# Sequence changes in a minibinder against a Streptosporangiaceae anti-sigma factor antagonist

Target, an anti-sigma factor antagonist from Streptosporangiaceae: MTAPVILGLRPHPAEGDVEVLTAAGELDHSNAERLRGDFLRLLETHAPRALVLDLSGLTFCDSSGVRVLLAMRTRVQEAGGVLALAGLNRRLVRIFETTGLMHAFLVHETADEAARAVRSSSRHPGP

Starting binder: PDEEIAKAMYALRKSGKEELFEEALEDFDELIYSFDNLSPEEYEKVKERYLKKLKELLEKAEKQ

Folding the sequences together gives this model.
């Protein structure tokens, strides 16, 4: 019984070029590479300057998931963009705090707050 | 809360020793399981064991 993680792309109308991706379900070994592949294809064809990953639907994340989230952050930074996370539930906040991962990401309470933050603070290396 | 774990994880990431950092992440799964399935008291014991493992990995990273 595997709960798929689903990546949904949703433009944020109020903040122009900010892209919001939603991740819902359980992110684990069974689906982590698929999520990474979907994300990499997004970057190769879209190259967003400001990206929010809305994790409010994410109910589980293991070491495979953490590695994917870190890889996503690195790839966005290499492309000259900014990645923020939003919507961590209480369980994930505690896990991220325990492991120090809270300091590896820009984290906001809601996707809207994250979108405003990354748009105002983003750096634009050019197309 | 667990600043020692956070410091050790940060140092291991900065070391550049990818295989050791990946080993730390795989031990991380025990912590996740314990958070969901054990009493708070047992969870604290698992956290202390994990910290000890991270310190060992960091020592390995320093020797490489």
């Amino acid at each position: 019984m595997t709960a798929p993680v689903i990546l949904g792309l949703r433009p944020h109308p109020a903040e122009g070029d900010v892209e919001v991706l939603t991740a819902a379900g359980e992110l684990d070994h069974s689906n982590a590479e698929r999520l990474r592949g979907d994300f990499l294809r997004l970057l190769e064809t879209h190259a967003p300057r400001a990206l929010v990953l809305d994790l409010s639907g994410l109910t589980f994340c293991d070491s495979s998931g953490v590695r994917v989230l870190l890889a996503m952050r690195t790839r966005v930074q290499e492309a000259g963009g900014v990645l923020a996370l939003a919507g961590l539930n209480r369980r994930l906040v505690r896990i991220f705090e325990t492991t120090g991962l809270m300091h590896a990401f820009l984290v906001h309470e809601t996707a809207d707050e994250a979108a405003r933050a990354v748009r105002s603070s983003s750096r634009h290396p050019g197309p | 809360p667990d600043e020692e774990i956070a410091k050790a994880m940060y140092a291991l990431r900065k070391s550049g020793k990818e295989e050791l950092f990946e080993e730390a992440l795989e031990d991380f799964d025990e912590l996740i399981y314990s958070f969901d399935n054990l009493s708070p008291e047992e969870y604290e014991k698992v956290k202390e064991r994990y910290l000890k493992k991270l310190k060992e990995l960091l020592e390995k990273a320093e020797k490489q």

All structures and changes in binding described here are computed predictions, not laboratory measurements.

## The binder's N-terminal region and second helix

For the E3P variant, predicted affinity for the target stays level with that of the starting design, which remains the running best. Position 3 lies at the beginning of the binder's first helix, where neither glutamate nor proline makes a lasting contact with the target.

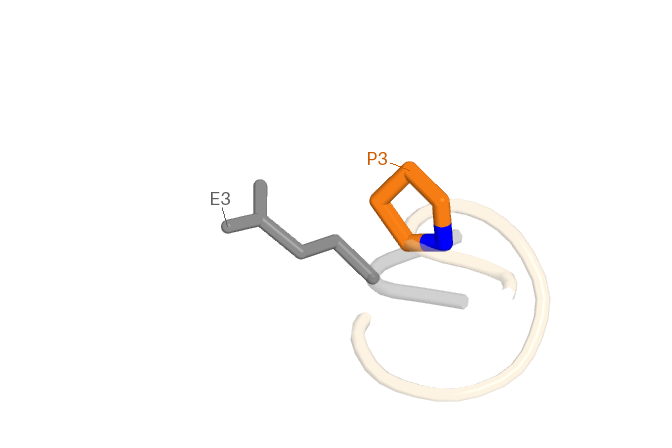
The E3P change, with the old side chain gray and the new one orange; target residues, blue in close-ups, are too distant to appear here. The close-ups each come from a single predicted structure, whose polar contacts are dashed; only those that persist from model to model count as bonds in the text.

It seems that E22N and F35E, placed together in the second helix, are inconsequential for predicted binding. Binder position 22 gives up its salt bridge to target Arg67, while position 35 trades packing against target Arg91 for a salt bridge to Arg94. The losses and the gain may offset each other.

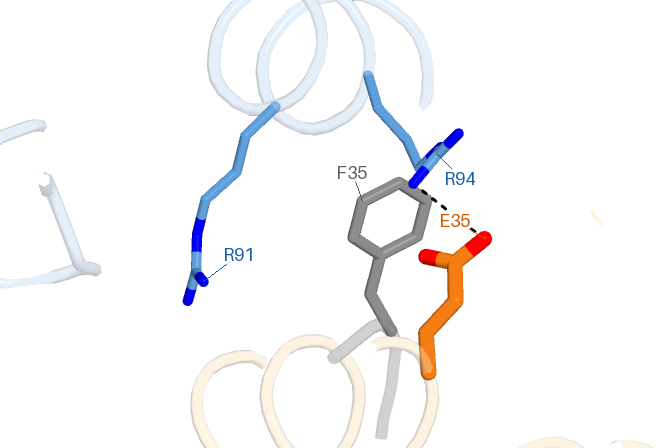
F35E beside target Arg91 and Arg94.

Under the Y10F/F28V variant, interaction with the target is predicted to be strongly favored, and both changes enter the running best. Binder Phe28 lies against target Asp62, Ser63, Val66, Ile95 and Thr99, of which Val28 retains only Thr99. The binder shifts, bringing its Leu25 against target Val66 and its Ile32 against target Arg94. The smaller side chain may let the helix seat better. Binder position 10 has no stable contact before or after, but neither change is tested alone.

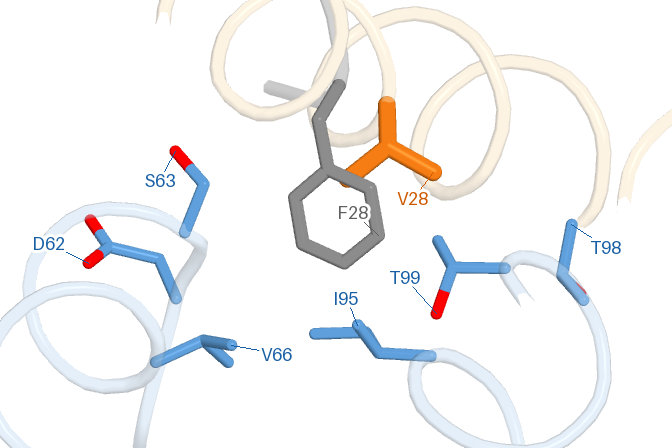
F28V among target Asp62, Ser63, Val66, Ile95, Thr98 and Thr99.

With E26R and F35Y, modelled target engagement is comparable to the running best, and neither is kept. Binder position 26 only grazes target Ser63 with either charge, and tyrosine at 35 rests against target Arg94 as phenylalanine does.

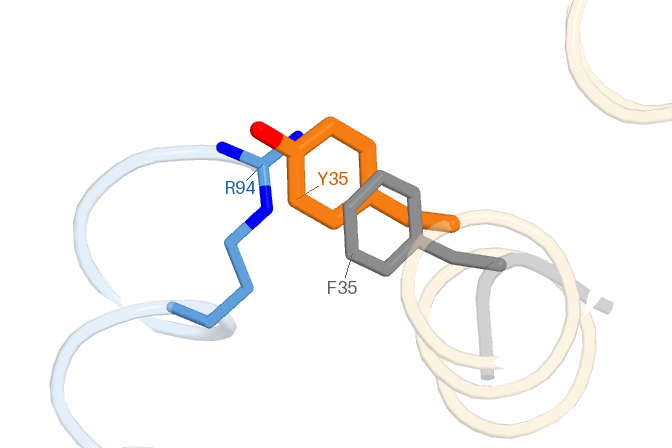
F35Y beside target Arg94.

## Around target Thr98

For the I5L variant, predicted affinity falls relative to the running best, so the binder keeps Ile5. Both isomers reach target Thr98 from the first helix. Binder Leu25 loses contact with target Arg67, but the local contacts do not explain the decline.

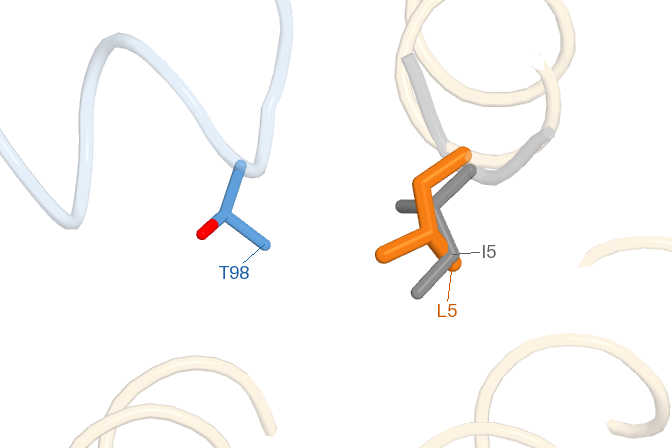
I5L next to target Thr98.

It seems that L31Y, in the second helix, is unfavorable to predicted binding, and it is not retained. Binder Leu31 only brushes target Thr98, whereas tyrosine lies against it. Binder Val28 also gains contact with this threonine, while Ile5 loses it. The larger ring may disturb the fit of its neighbors.

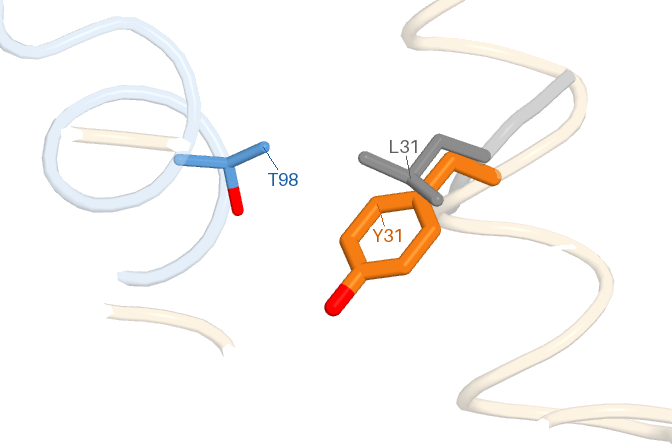
L31Y next to target Thr98.

Under the D2Q variant, interaction is expected to be essentially unaffected, and the running best stands. Charged or neutral, this residue in the binder's N-terminal loop makes only marginal contact with target Thr98.

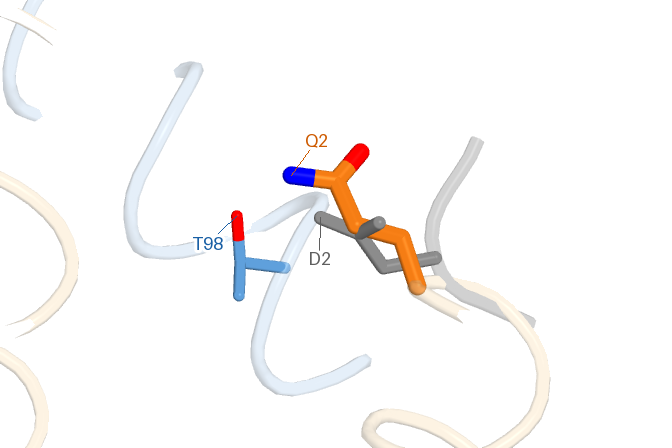
D2Q near target Thr98.

## The target surface from Asp62 to Arg73 and Arg91 to Ala104

With R13F and E22N, modelled target engagement improves, and the pair is carried forward. In the first helix, binder Arg13 sits near the like-charged target Arg73, whereas Phe13 nestles against target Leu70, Leu101 and Ala104. Binder Phe10 gains contacts with target Gly100 and His103 and a backbone hydrogen bond to Thr99, while binder position 22 still meets target Arg67. Replacing repulsion with nonpolar packing is a plausible explanation, although R13F is not isolated.

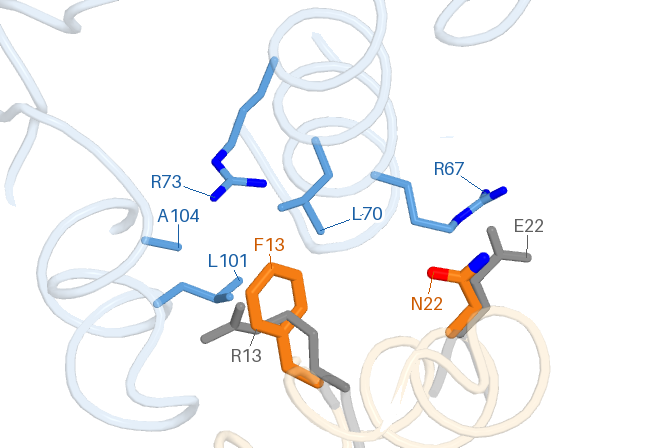
R13F and E22N with target Arg67, Leu70, Arg73, Leu101 and Ala104.

For the L25N/I32V variant, predicted affinity falls sharply, and both second-helix changes are discarded. Binder Leu25 covers target Ser63, Val66 and Arg67; asparagine hydrogen-bonds to Ser63 but leaves the others. Binder Val32 keeps the contacts with target Arg94 and Ile95 and adds Thr98. The binder moves, and its Phe10 loses hold of target Thr99, Gly100 and His103. New hydrogen bonding apparently cannot make up for the lost packing.

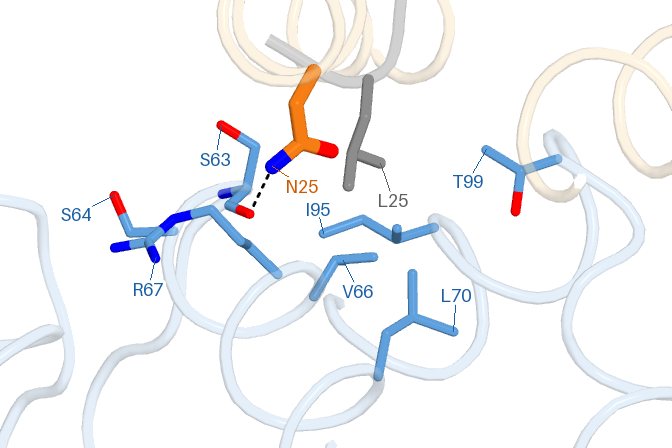
L25N among target Ser63, Ser64, Val66, Arg67, Leu70, Ile95 and Thr99.

It seems that L25Q with D29S is highly unfavorable to predicted binding, so the running best is unchanged. Besides the nonpolar Leu25, the binder loses Asp29, which, despite lying near target Asp62, hydrogen-bonds to the side chain and backbone of target Ser63 and forms a salt bridge with Arg91. The variant cannot be placed reliably on the target, so its contacts are unknown.

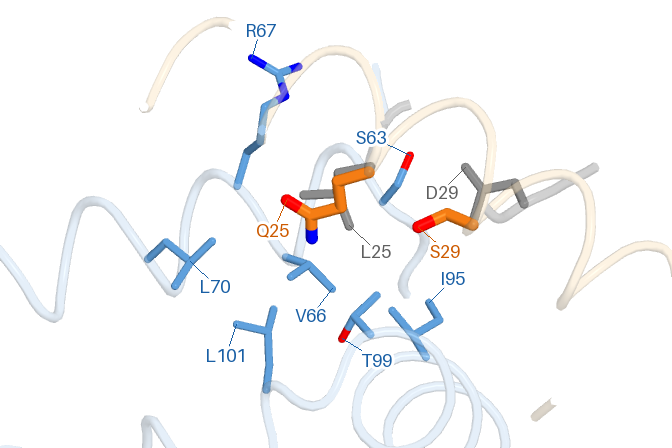
L25Q and D29S overlaid on the earlier design's pose, with target Ser63, Val66, Arg67, Leu70, Ile95, Thr99 and Leu101.

Under the D29N/I32S variant, interaction is predicted to be strongly disfavored, and the pair is dropped. Binder Asn29 offers only a hydrogen bond to target Arg91 in place of the aspartate's network, and Ser32 lacks the isoleucine's contacts with target Arg94 and Ile95. The binder shifts and its Phe10 again disengages. The missing charge, the missing nonpolar bulk, or both could be responsible.

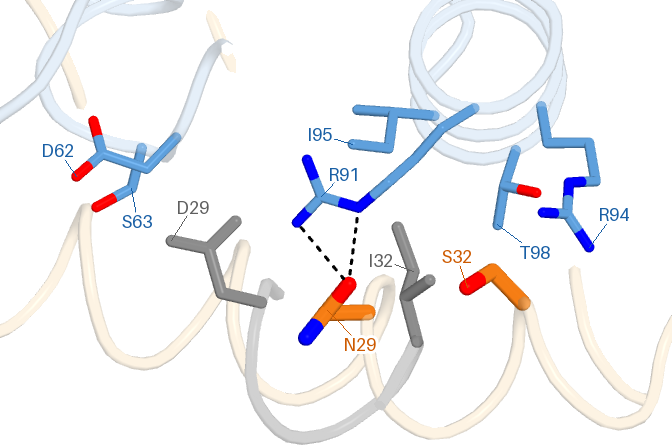
D29N and I32S with target Asp62, Ser63, Arg91, Arg94, Ile95 and Thr98.

With A6S, modelled target engagement improves, and serine joins the running best. Both residues at this first-helix position only skim target Glu97 through Gly100. A small hydroxyl group may suit that fairly polar stretch, but no new contact accounts for the gain.

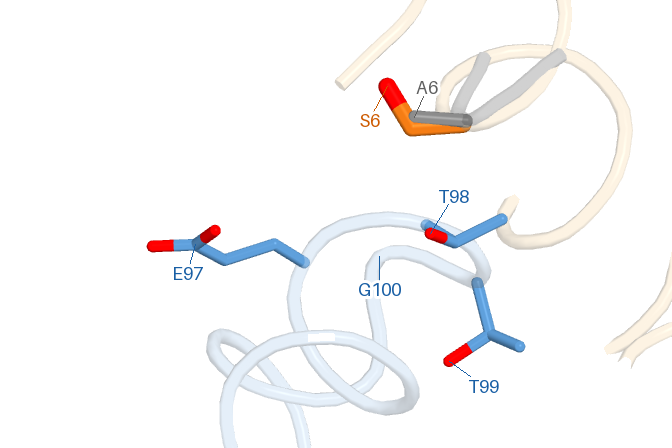
A6S near target Glu97, Thr98, Thr99 and Gly100.

## Target Arg91, Arg94 and the interface periphery

For the Y33D/F35E variant, predicted affinity rises, and both changes are retained. Binder Tyr33 has no stable partner, whereas Asp33 forms a salt bridge with target Arg91. Binder Glu35 turns a glancing contact with target Arg94 into a salt bridge, and the backbone of binder Ile32 gains a hydrogen bond to the same arginine. Charge complementarity probably helps, although the individual contributions are unresolved, and F35E brings no net gain in its earlier pairing with E22N.

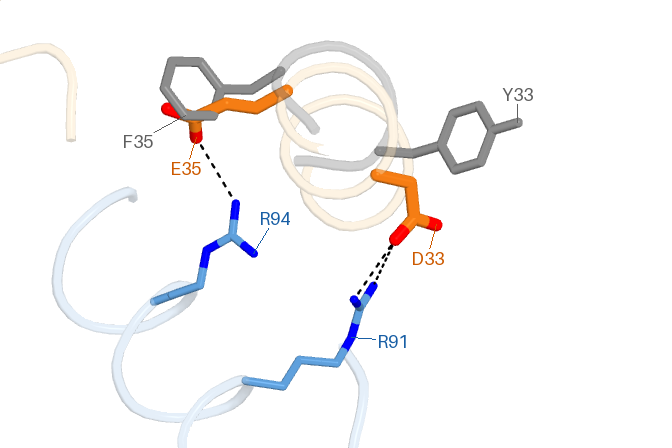
Y33D and F35E beside target Arg91 and Arg94.

It seems that E26W with E35L is unfavorable to predicted binding, and the glutamates stay. Binder Trp26, like the residue it replaces, only grazes the target around Ser63. Leucine at 35 cannot form the salt bridge to target Arg94, and the hydrogen bond from binder Ile32 also disappears. This fits a preference for an acid here, though the tryptophan may carry its own cost.

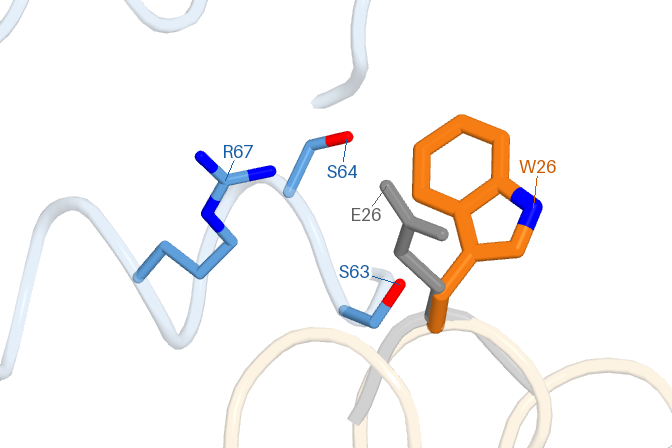
E26W near target Ser63, Ser64 and Arg67.

Under the S15T/K63A variant, interaction is expected to be about the same, and neither change is adopted. Binder positions 15 and 63, in the first and third helices, make no persistent contact with the target in either form.

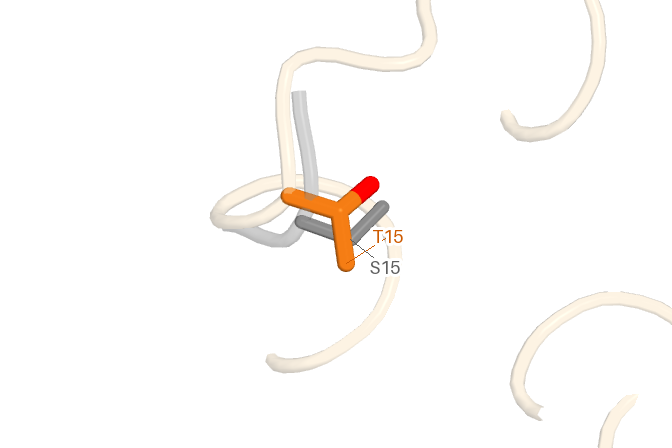
S15T, with no target residue near enough to be drawn.

With D36E and N37E, modelled target engagement is comparable to the running best, which is kept. Binder Glu36 lacks the aspartate's salt bridge to target Arg94, the hydrogen bond from binder Ile32 is lost, and position 37 remains without a partner. Those particular interactions therefore appear dispensable.

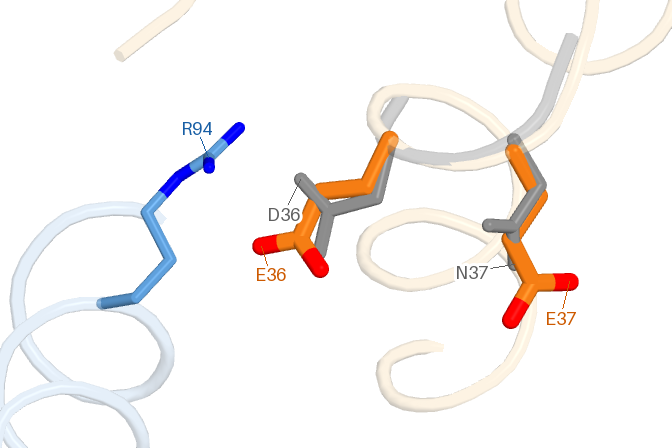
D36E and N37E near target Arg94.

For the K7R variant, predicted affinity stays level, and the binder keeps Lys7. The change preserves a positive charge at a first-helix position where neither residue consistently reaches the target.

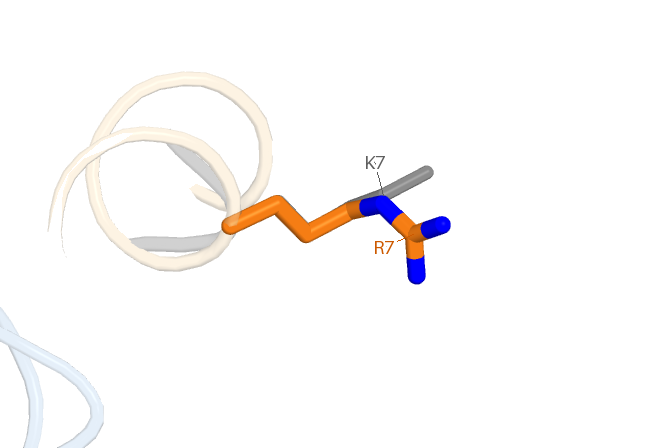
K7R, with no target residue near enough to be drawn.

## The interface as a whole

The overall best design carries A6S, Y10F, R13F, E22N, F28V, Y33D and F35E. It is predicted to bind far better than the starting design, and its interface is modelled with confidence.

Final binder: PDEEISKAMFALFKSGKEELFNEALEDVDELIDSEDNLSPEEYEKVKERYLKKLKELLEKAEKQ

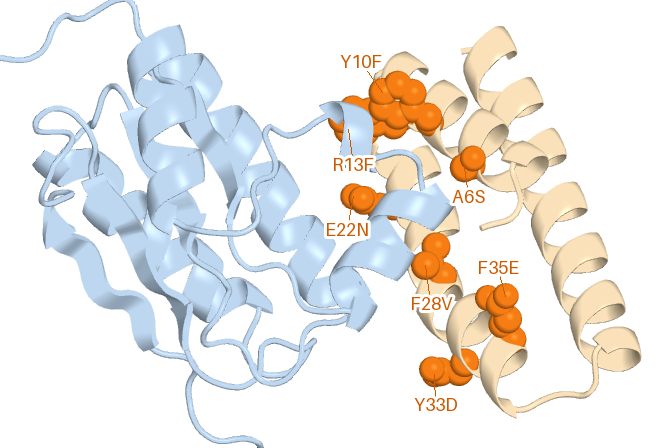
The final complex, with the target pale blue, the binder pale orange and side chains that differ from the start as orange spheres.

The predictions favor a nonpolar center built from the binder's first and second helices. Binder Phe13 and Phe21 cover target Leu70 and Leu101, while binder Met9 and Phe10 engage the stretch from target Thr99 to His103. Aliphatic side chains suit binder positions 25, 28 and 32: leucine against target Val66, a compact valine against Ile95 and Thr99, and isoleucine against Arg94 and Ile95.

Beside this center, the predictions favor acidic residues, with binder Asp29 linking target Ser63 and Arg91, and binder Asp33 and Glu35 pairing with target Arg91 and Arg94. Serine is preferred to alanine at binder position 6.

On the binder, the predictions argue against leucine at 5 and tyrosine at 31. Paired changes also suggest avoiding arginine at 13, a bulky ring at 28, polar residues at 25 or 32, and loss of the negative charge at 29 or 35.